Nanobody mutations at the interface with a HigA antidote protein

The target is a HigA family addiction module antidote protein from Pseudomonadota.

Target sequence: MMNGNPLLAGLPPVHPGAILREDILPGVDLPKTEVARRLGVSRQTLYDLLDQKQPVTPQMALRLGRLFGNSAEFWANLQRDFDLRTLEVSMAAELAAIEPVAA

Starting nanobody, numbered sequentially along the chain: QVQLQESGGGLVQAGGSLRLSCAASGYTGKFLLAGWYRQAPGKEREFVAAIIFARYIQYADSVKGRFTISRDNAKNTVYLQMNSLKPEDTAVYYCAALINRDGKERSYWGQGTQVTVSS

The predicted pose of the binder on its target:
Amino acid sequence: MMNGNPLLAGLPPVHPGAILREDILPGVDLPKTEVARRLGVSRQTLYDLLDQKQPVTPQMALRLGRLFGNSAEFWANLQRDFDLRTLEVSMAAELAAIEPVAA
Amino acid sequence: QVQLQESGGGLVQAGGSLRLSCAASGYTGKFLLAGWYRQAPGKEREFVAAIIFARYIQYADSVKGRFTISRDNAKNTVYLQMNSLKPEDTAVYYCAALINRDGKERSYWGQGTQVTVSS
């Protein structure tokens, strides 16, 4: 609650790499190699993000926010929401085995 | 001052259609997110549809195939076309937006527009 944006918490989970690949990059007139150079990361780092093989780290969120003129907080929040929502599903049995502390 | 104003709600029979509009004023830049949420009596507000940045669209499972979100940037307006309406779609529909102000997210909500679907 305190750390989440309520609008993002309501969305279906989406990996930020998908948004970068399908929304942001098609809207800029730069090849991916130039995007990686301007972000200050390797081409492989950028490709792994676009293919959803790596998360947007806080450091990457800052770089993306700076380069594209949007919110680093938004990028980080997208990644956090994606991770929590997907892990809730994949970890459901493990979580069910944890007994909540009684109120 | 950024303001969102919904319109287009009303009473419609099941199977009918409505088109909601949300006009933004006081801001002409790019949105991080623009979308629609709804709240039925006695229920929590729930996500309906959103456009993230320029073109990444998300829908709630309950409305996929029936609702379409779109945007007219020239009019600074977001639309929700609602087809094949069901009584379960009855709710107050809220327009919502996120914008970037000085590297910080700022969220805004409209006042809501009532949609009532009769059986």

All structures and outcomes here are computed predictions, with no experimental measurement behind them.

1. What happens when the binder's Phe53 is mutated to Ser? This CDR2 ring rests against target Ile19, Ile24, Asn70, Phe74 and Trp75. Result: The modelled interface deteriorates, and the starting design remains the parent sequence, the best so far and the basis for the next mutant. Ser53 touches target Glu22 and hydrogen-bonds to its backbone, while binder Phe47 and Ile52 lose some packing. A small polar side chain probably cannot replace a ring on this largely hydrophobic patch.

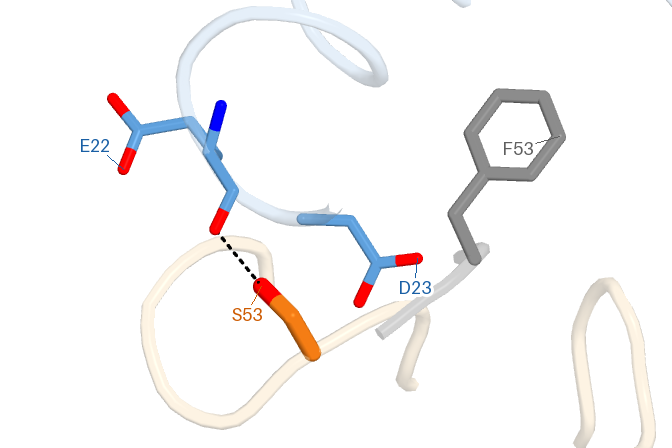
Phe53 to Ser near target Glu22 and Asp23, with the old binder overlaid on the new pose (old side chain gray, new orange, target blue). These views use one predicted model apiece and draw its polar contacts as dashes; the text follows the consensus of the predictions, so the two can differ.

2. How does the binder fare with Leu32 to Gln and Arg55 to Tyr? Leu32 in CDR1 touches target Asn70, Ser71 and Phe74; Arg55 in CDR2 forms hydrogen bonds and a salt bridge with target Asp23. Result: The pair is predicted to be harmless but no better, and is not kept. Gln32 hydrogen-bonds to target Ser71 and still meets Phe74. Tyr55 loses the salt bridge but keeps its backbone bond to Asp23, which may matter more.

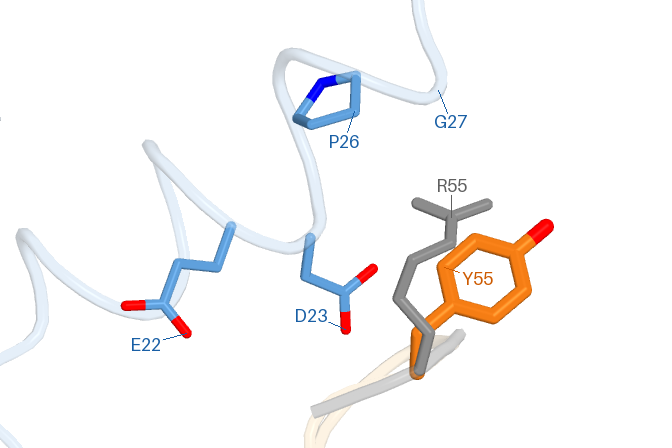
Arg55 to Tyr beside target Glu22, Asp23, Pro26 and Gly27.

3. What follows from Asn100 to Ser and Glu105 to Asp in CDR3? Asn100 touches target Ser71. Glu105 hydrogen-bonds to target Asn5 and Glu73 and lies against Phe74, close to Glu73's like charge. Result: The modelled interface improves, and this mutant becomes the parent sequence. Ser100 only grazes target Ser71, which now hydrogen-bonds to Asp105. The shorter acid may suit that hydroxyl despite remaining near Glu73, but this mutant cannot separate the two mutations.

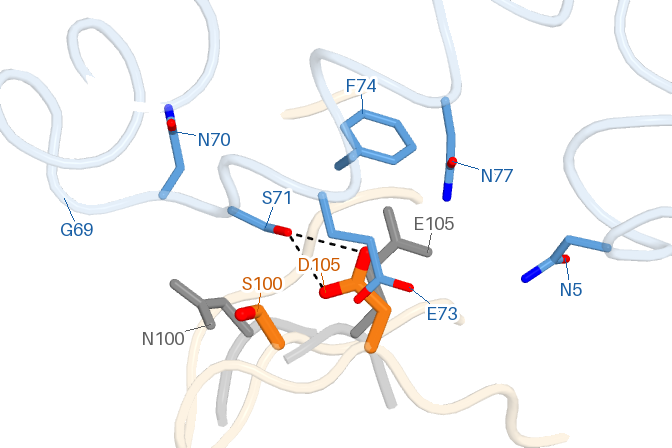
Asn100 to Ser and Glu105 to Asp near target Ser71, Glu73 and Phe74.

4. What does Arg55 to His do alone? The binder's arginine pairs with the negative charge of target Asp23. Result: Predicted binding is essentially unchanged, and the parent sequence stands. His55 hydrogen-bonds to Asp23 through both backbone and side chain, again suggesting that the salt bridge is dispensable.

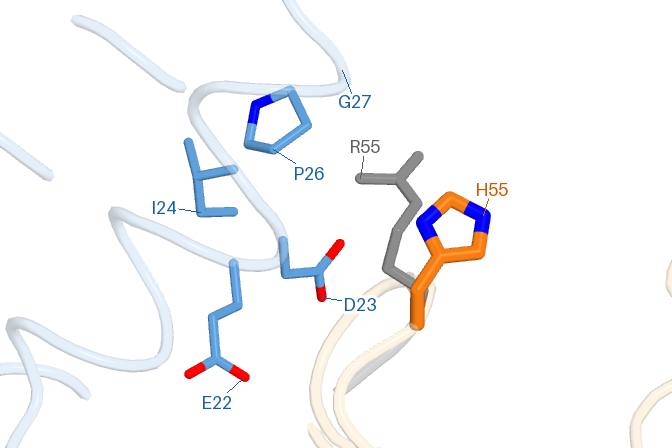
Arg55 to His beside target Glu22, Asp23 and Pro26.

5. How do Ile52 to Met and Leu98 to Thr affect the binder? Ile52 in CDR2 contacts target Leu11, Ile19 and Phe74, and Leu98 in CDR3 also meets Phe74. Result: There is a large predicted loss, so neither is kept. Met52 additionally reaches target Val14 and Leu78, while Thr98 trades Phe74 for a hydrogen bond to target Asn5. Binder Tyr37 loses its bond to the target's Leu7 backbone. Reduced hydrophobic cover on Phe74 may contribute, though either mutation could be responsible.

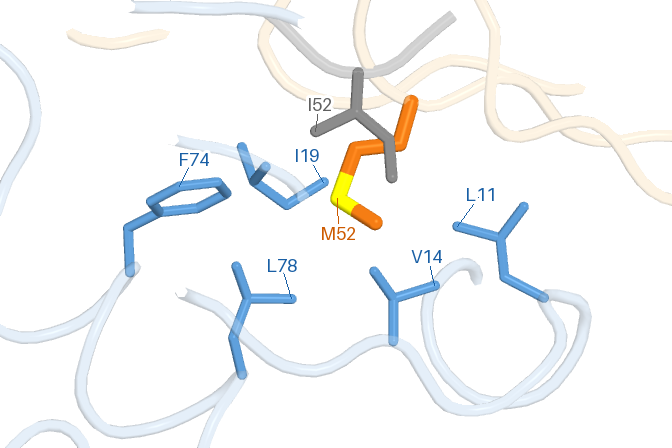
Ile52 to Met among target Leu11, Val14, Ile19, Phe74 and Leu78.

6. What about Tyr56 to Arg with Lys104 to Glu? Tyr56 in CDR2 lies across target Val14, Ala18, Ile19, Glu22 and Asp23, bonding to Asp23 through its backbone. Lys104 in CDR3 just brushes target Glu73. Result: The mutant is predicted to bind far more weakly and is dropped. Arg56 forms salt bridges with Glu22 and Asp23 but gives up Val14, Ala18 and the backbone bond; Glu104 hardly reaches target Ser71. Charge pairing seems a poor substitute for the ring's packing, although Glu104 may share the blame.

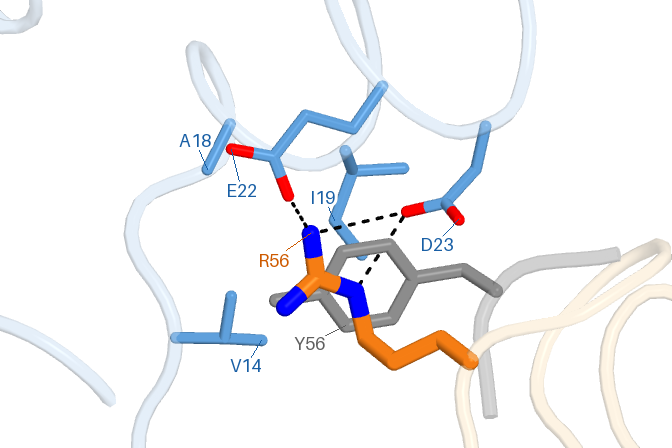
Tyr56 to Arg against target Val14, Ala18, Ile19, Glu22 and Asp23.

7. What is the effect of Asp105 to Phe? The binder's aspartate hydrogen-bonds to target Ser71 and sits against Glu73. Result: The mutation is predicted to be very harmful, and Asp105 stays. The mutant cannot be placed reliably on the target, so its contacts are unknown. A bulky ring with no hydrogen-bonding group plausibly fits this polar spot badly.

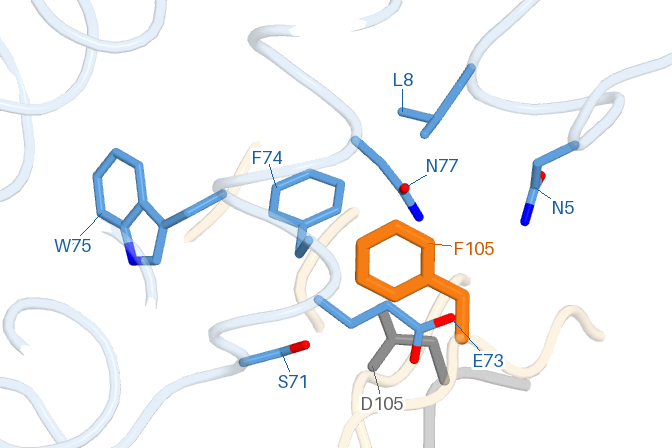
Asp105 to Phe, overlaid on the earlier design's pose, near target Ser71, Glu73 and Phe74.

8. How does Ile52 to Phe compare with the parent sequence? The binder's isoleucine sits among target Leu11, Ile19 and Phe74. Result: The mutant outperforms it in silico, and Phe52 is carried forward. The ring keeps Ile19 and Phe74 and reaches target Val14 in place of Leu11. Nearby, binder Phe53 gains contact with target Asp23, and Arg55 with target Glu22 and Pro26. A larger, rigid side chain probably fills the hydrophobic surface better and helps seat CDR2.

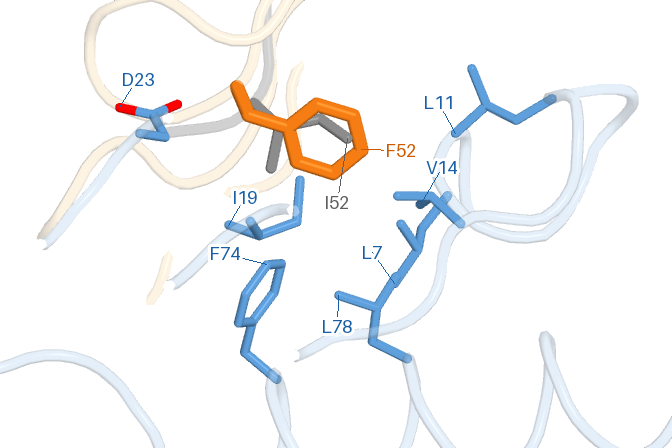
Ile52 to Phe among target Leu11, Val14, Ile19 and Phe74.

9. What comes of Phe52 to Arg together with Arg55 to His? Phe52 contacts target Val14, Ile19 and Phe74, while Arg55 meets target Glu22, Asp23 and Pro26. Result: The modelled interface deteriorates sharply, and both are discarded. Arg52 touches only target Leu11, and His55 retains only its backbone bond to Asp23. Since His55 was tolerated earlier, the likelier cause is placing a charge among hydrophobic residues at position 52.

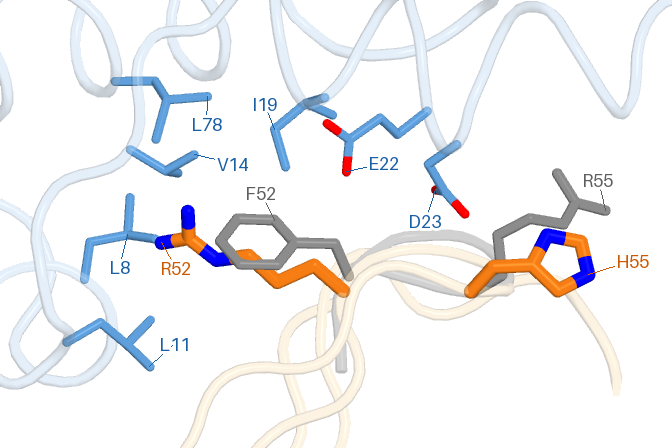
Phe52 to Arg and Arg55 to His near target Leu11, Val14, Ile19 and Asp23.

10. Where do Leu32 to Asn and Tyr56 to Phe leave the binder? Leu32 now touches only target Phe74, and Tyr56 spans target Val14, Ala18, Ile19, Glu22 and Asp23. Result: The mutant is about level in silico, so the parent sequence is retained. Asn32 keeps Phe74 and hydrogen-bonds to target Asn70. Phe56 preserves the tyrosine's contacts, suggesting that the ring matters more than the hydroxyl. Elsewhere, added packing may offset hydrogen bonds lost by binder Gln58 and Asp105.

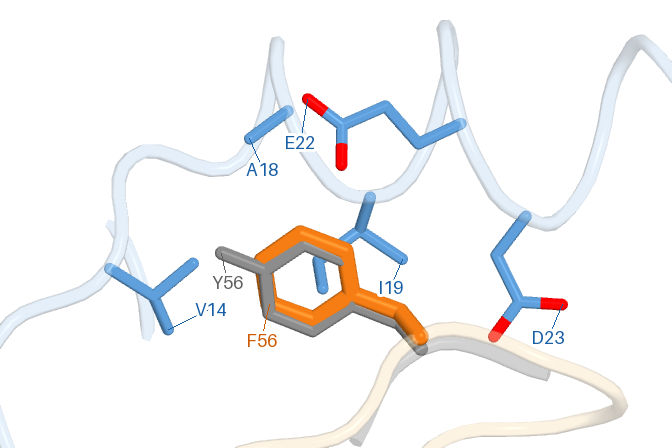
Tyr56 to Phe against target Val14, Ala18, Ile19, Glu22 and Asp23.

11. What happens with Phe52 to Lys alone? The binder's ring lies against target Val14, Ile19 and Phe74. Result: The predicted loss is large, and Phe52 remains. No dependable arrangement of the complex emerges. As with arginine, the cost of burying a charge on a hydrophobic surface is a likely explanation.

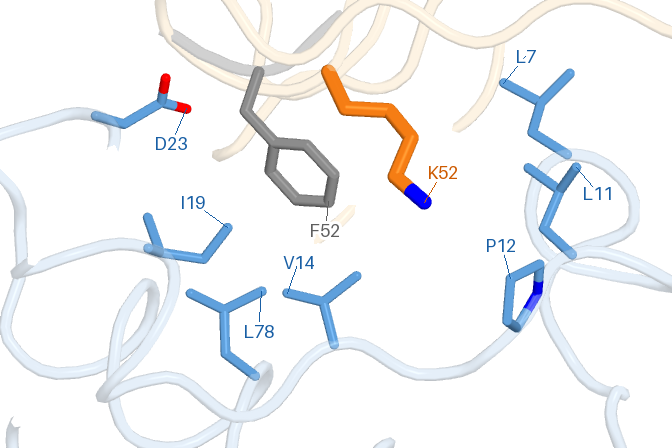
Phe52 to Lys near target Leu11, Val14, Ile19 and Leu78.

12. How does the binder respond to Leu33 to Tyr and Ser107 to Glu? Leu33 in CDR1 touches target Leu11, and Ser107 in CDR3 hydrogen-bonds to the backbone of target Gly4. Result: It is predicted to bind more weakly, and neither is adopted. Tyr33 instead meets target Leu7, Glu107 rests on target Pro6 without a hydrogen bond, and binder Gln58 loses its bond to target Pro12. A poorer fit to the target's N-terminal loop may be the cause, arising from either mutation.

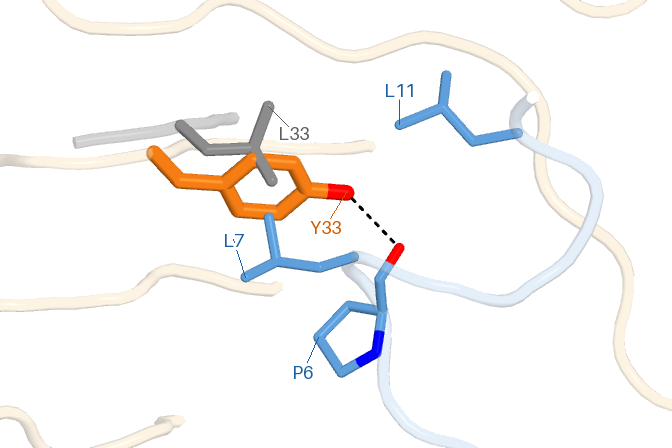
Leu33 to Tyr beside target Pro6, Leu7 and Leu11.

13. What do Leu32 to Gln and Asp105 to Lys do together? Leu32 touches target Phe74, and Asp105 now hydrogen-bonds with target Ser71, Glu73 and Phe74. Result: The mutant underperforms badly in silico and is set aside. Its position on the target is too uncertain to assign contacts. Gln32 was tolerated before, which points to Lys105. Although its charge complements Glu73, lysine probably cannot reproduce aspartate's compact hydrogen bonding.

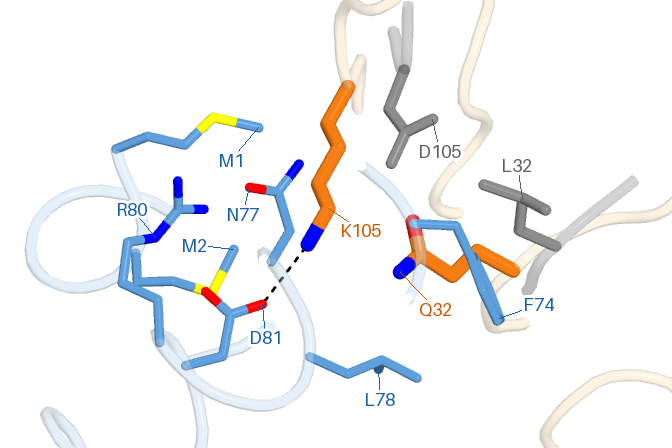
Leu32 to Gln and Asp105 to Lys, with target Phe74, Asn77, Leu78 and Asp81.

14. What is the outcome of Ile57 to Thr with Ser107 to Arg? Ile57 in CDR2 has no consistent contact with the target, while Ser107 bonds to the target's Gly4 backbone. Result: The mutant is predicted to bind more tightly and becomes the parent sequence. Arg107 hydrogen-bonds to the backbone of target Asn5 and Leu7 and lies along Pro6 and Leu8. Its long side chain, tipped with hydrogen-bond donors, seems suited to this loop. Thr57 still makes no lasting contact, but an indirect contribution cannot be excluded.

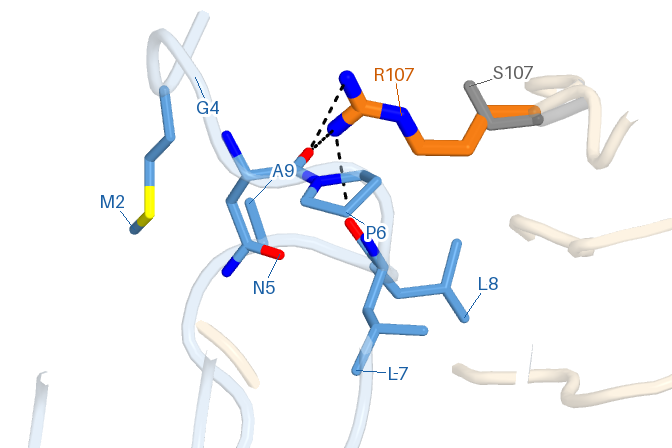
Ser107 to Arg along target Gly4, Asn5, Pro6, Leu7 and Leu8.

15. How do Gln58 to Glu and Ala96 to Tyr perform? Gln58 in CDR2 touches target Pro12 and hydrogen-bonds to its backbone; Ala96 in CDR3 contacts target Leu8. Result: The pair is predicted to be harmful and is not retained. Glu58 touches target Leu11 and Pro12 but loses the bond. Tyr96 bonds to target Asn5 and meets Pro6 and Leu7, while binder Leu33 and Tyr37 lose Leu8. Removing the amide donor, crowding the loop, or both could explain this.

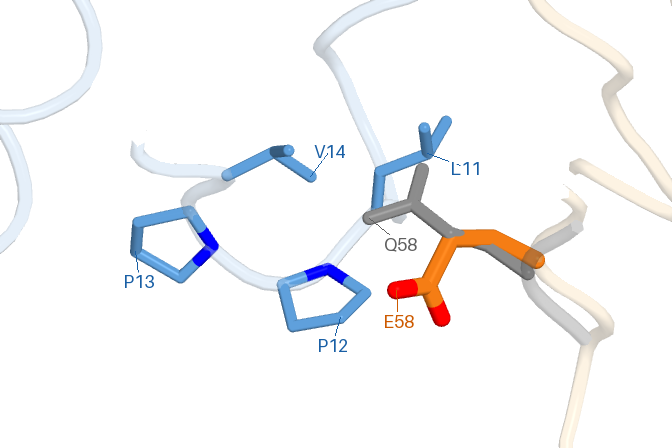
Gln58 to Glu beside target Leu11, Pro12, Pro13 and Val14.

16. What follows from Tyr56 to Phe with Asp105 to Glu? Tyr56 covers target Val14, Ile19, Glu22 and Asp23, and Asp105 bonds with target Ser71, Glu73 and Phe74. Result: There is a predicted loss, and the parent sequence stands. Phe56 keeps the same contacts, whereas Glu105 gains a hydrogen bond to target Asn77 but loses those to Ser71 and Phe74. Because Phe56 was tolerated earlier, the longer acid is the likelier cause.

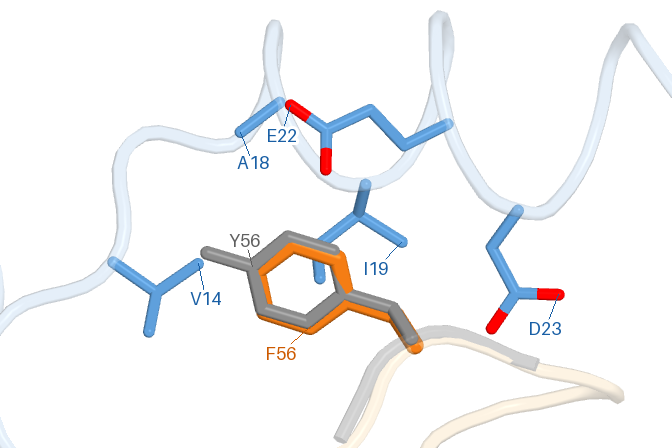
Tyr56 to Phe near target Val14, Ile19, Glu22 and Asp23.

The best design overall is mutant 14, which carries Ile52 to Phe, Ile57 to Thr, Asn100 to Ser, Glu105 to Asp and Ser107 to Arg. It far outperforms the starting nanobody in silico, and its interface is modelled with confidence.

Final sequence: QVQLQESGGGLVQAGGSLRLSCAASGYTGKFLLAGWYRQAPGKEREFVAAIFFARYTQYADSVKGRFTISRDNAKNTVYLQMNSLKPEDTAVYYCAALISRDGKDRRYWGQGTQVTVSS

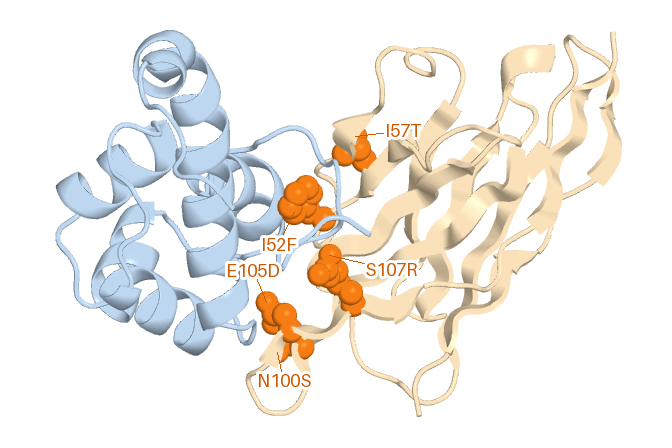
The whole final complex, with the target pale blue, the binder pale orange and side chains that differ from the start as orange spheres.

Against this target, the predictions favor an aromatic CDR2. Binder Phe52 and Phe53 cover the hydrophobic surface around target Ile19 and Phe74, and Tyr or Phe at position 56 extends the packing from target Val14 to Asp23. The binder's backbone at positions 53 to 56 hydrogen-bonds to Asp23, while its side chains at 32 and 55 tolerate some variety.

In CDR3, the predictions favor the short acid Asp105 beside target Ser71, despite the nearby Glu73, and Arg107 along the target's N-terminal loop. Binder Leu33, Tyr37, Phe47, Gln58, Ala96 and Leu98 also hold that loop. Paired mutations suggest, less firmly, keeping leucines at 33 and 98, an amide at 58 and a small residue at 96.

The changes to avoid are a positive charge at binder position 52, a small polar residue at 53, a bulky residue at 105, and probably trading the ring at 56 for salt bridges.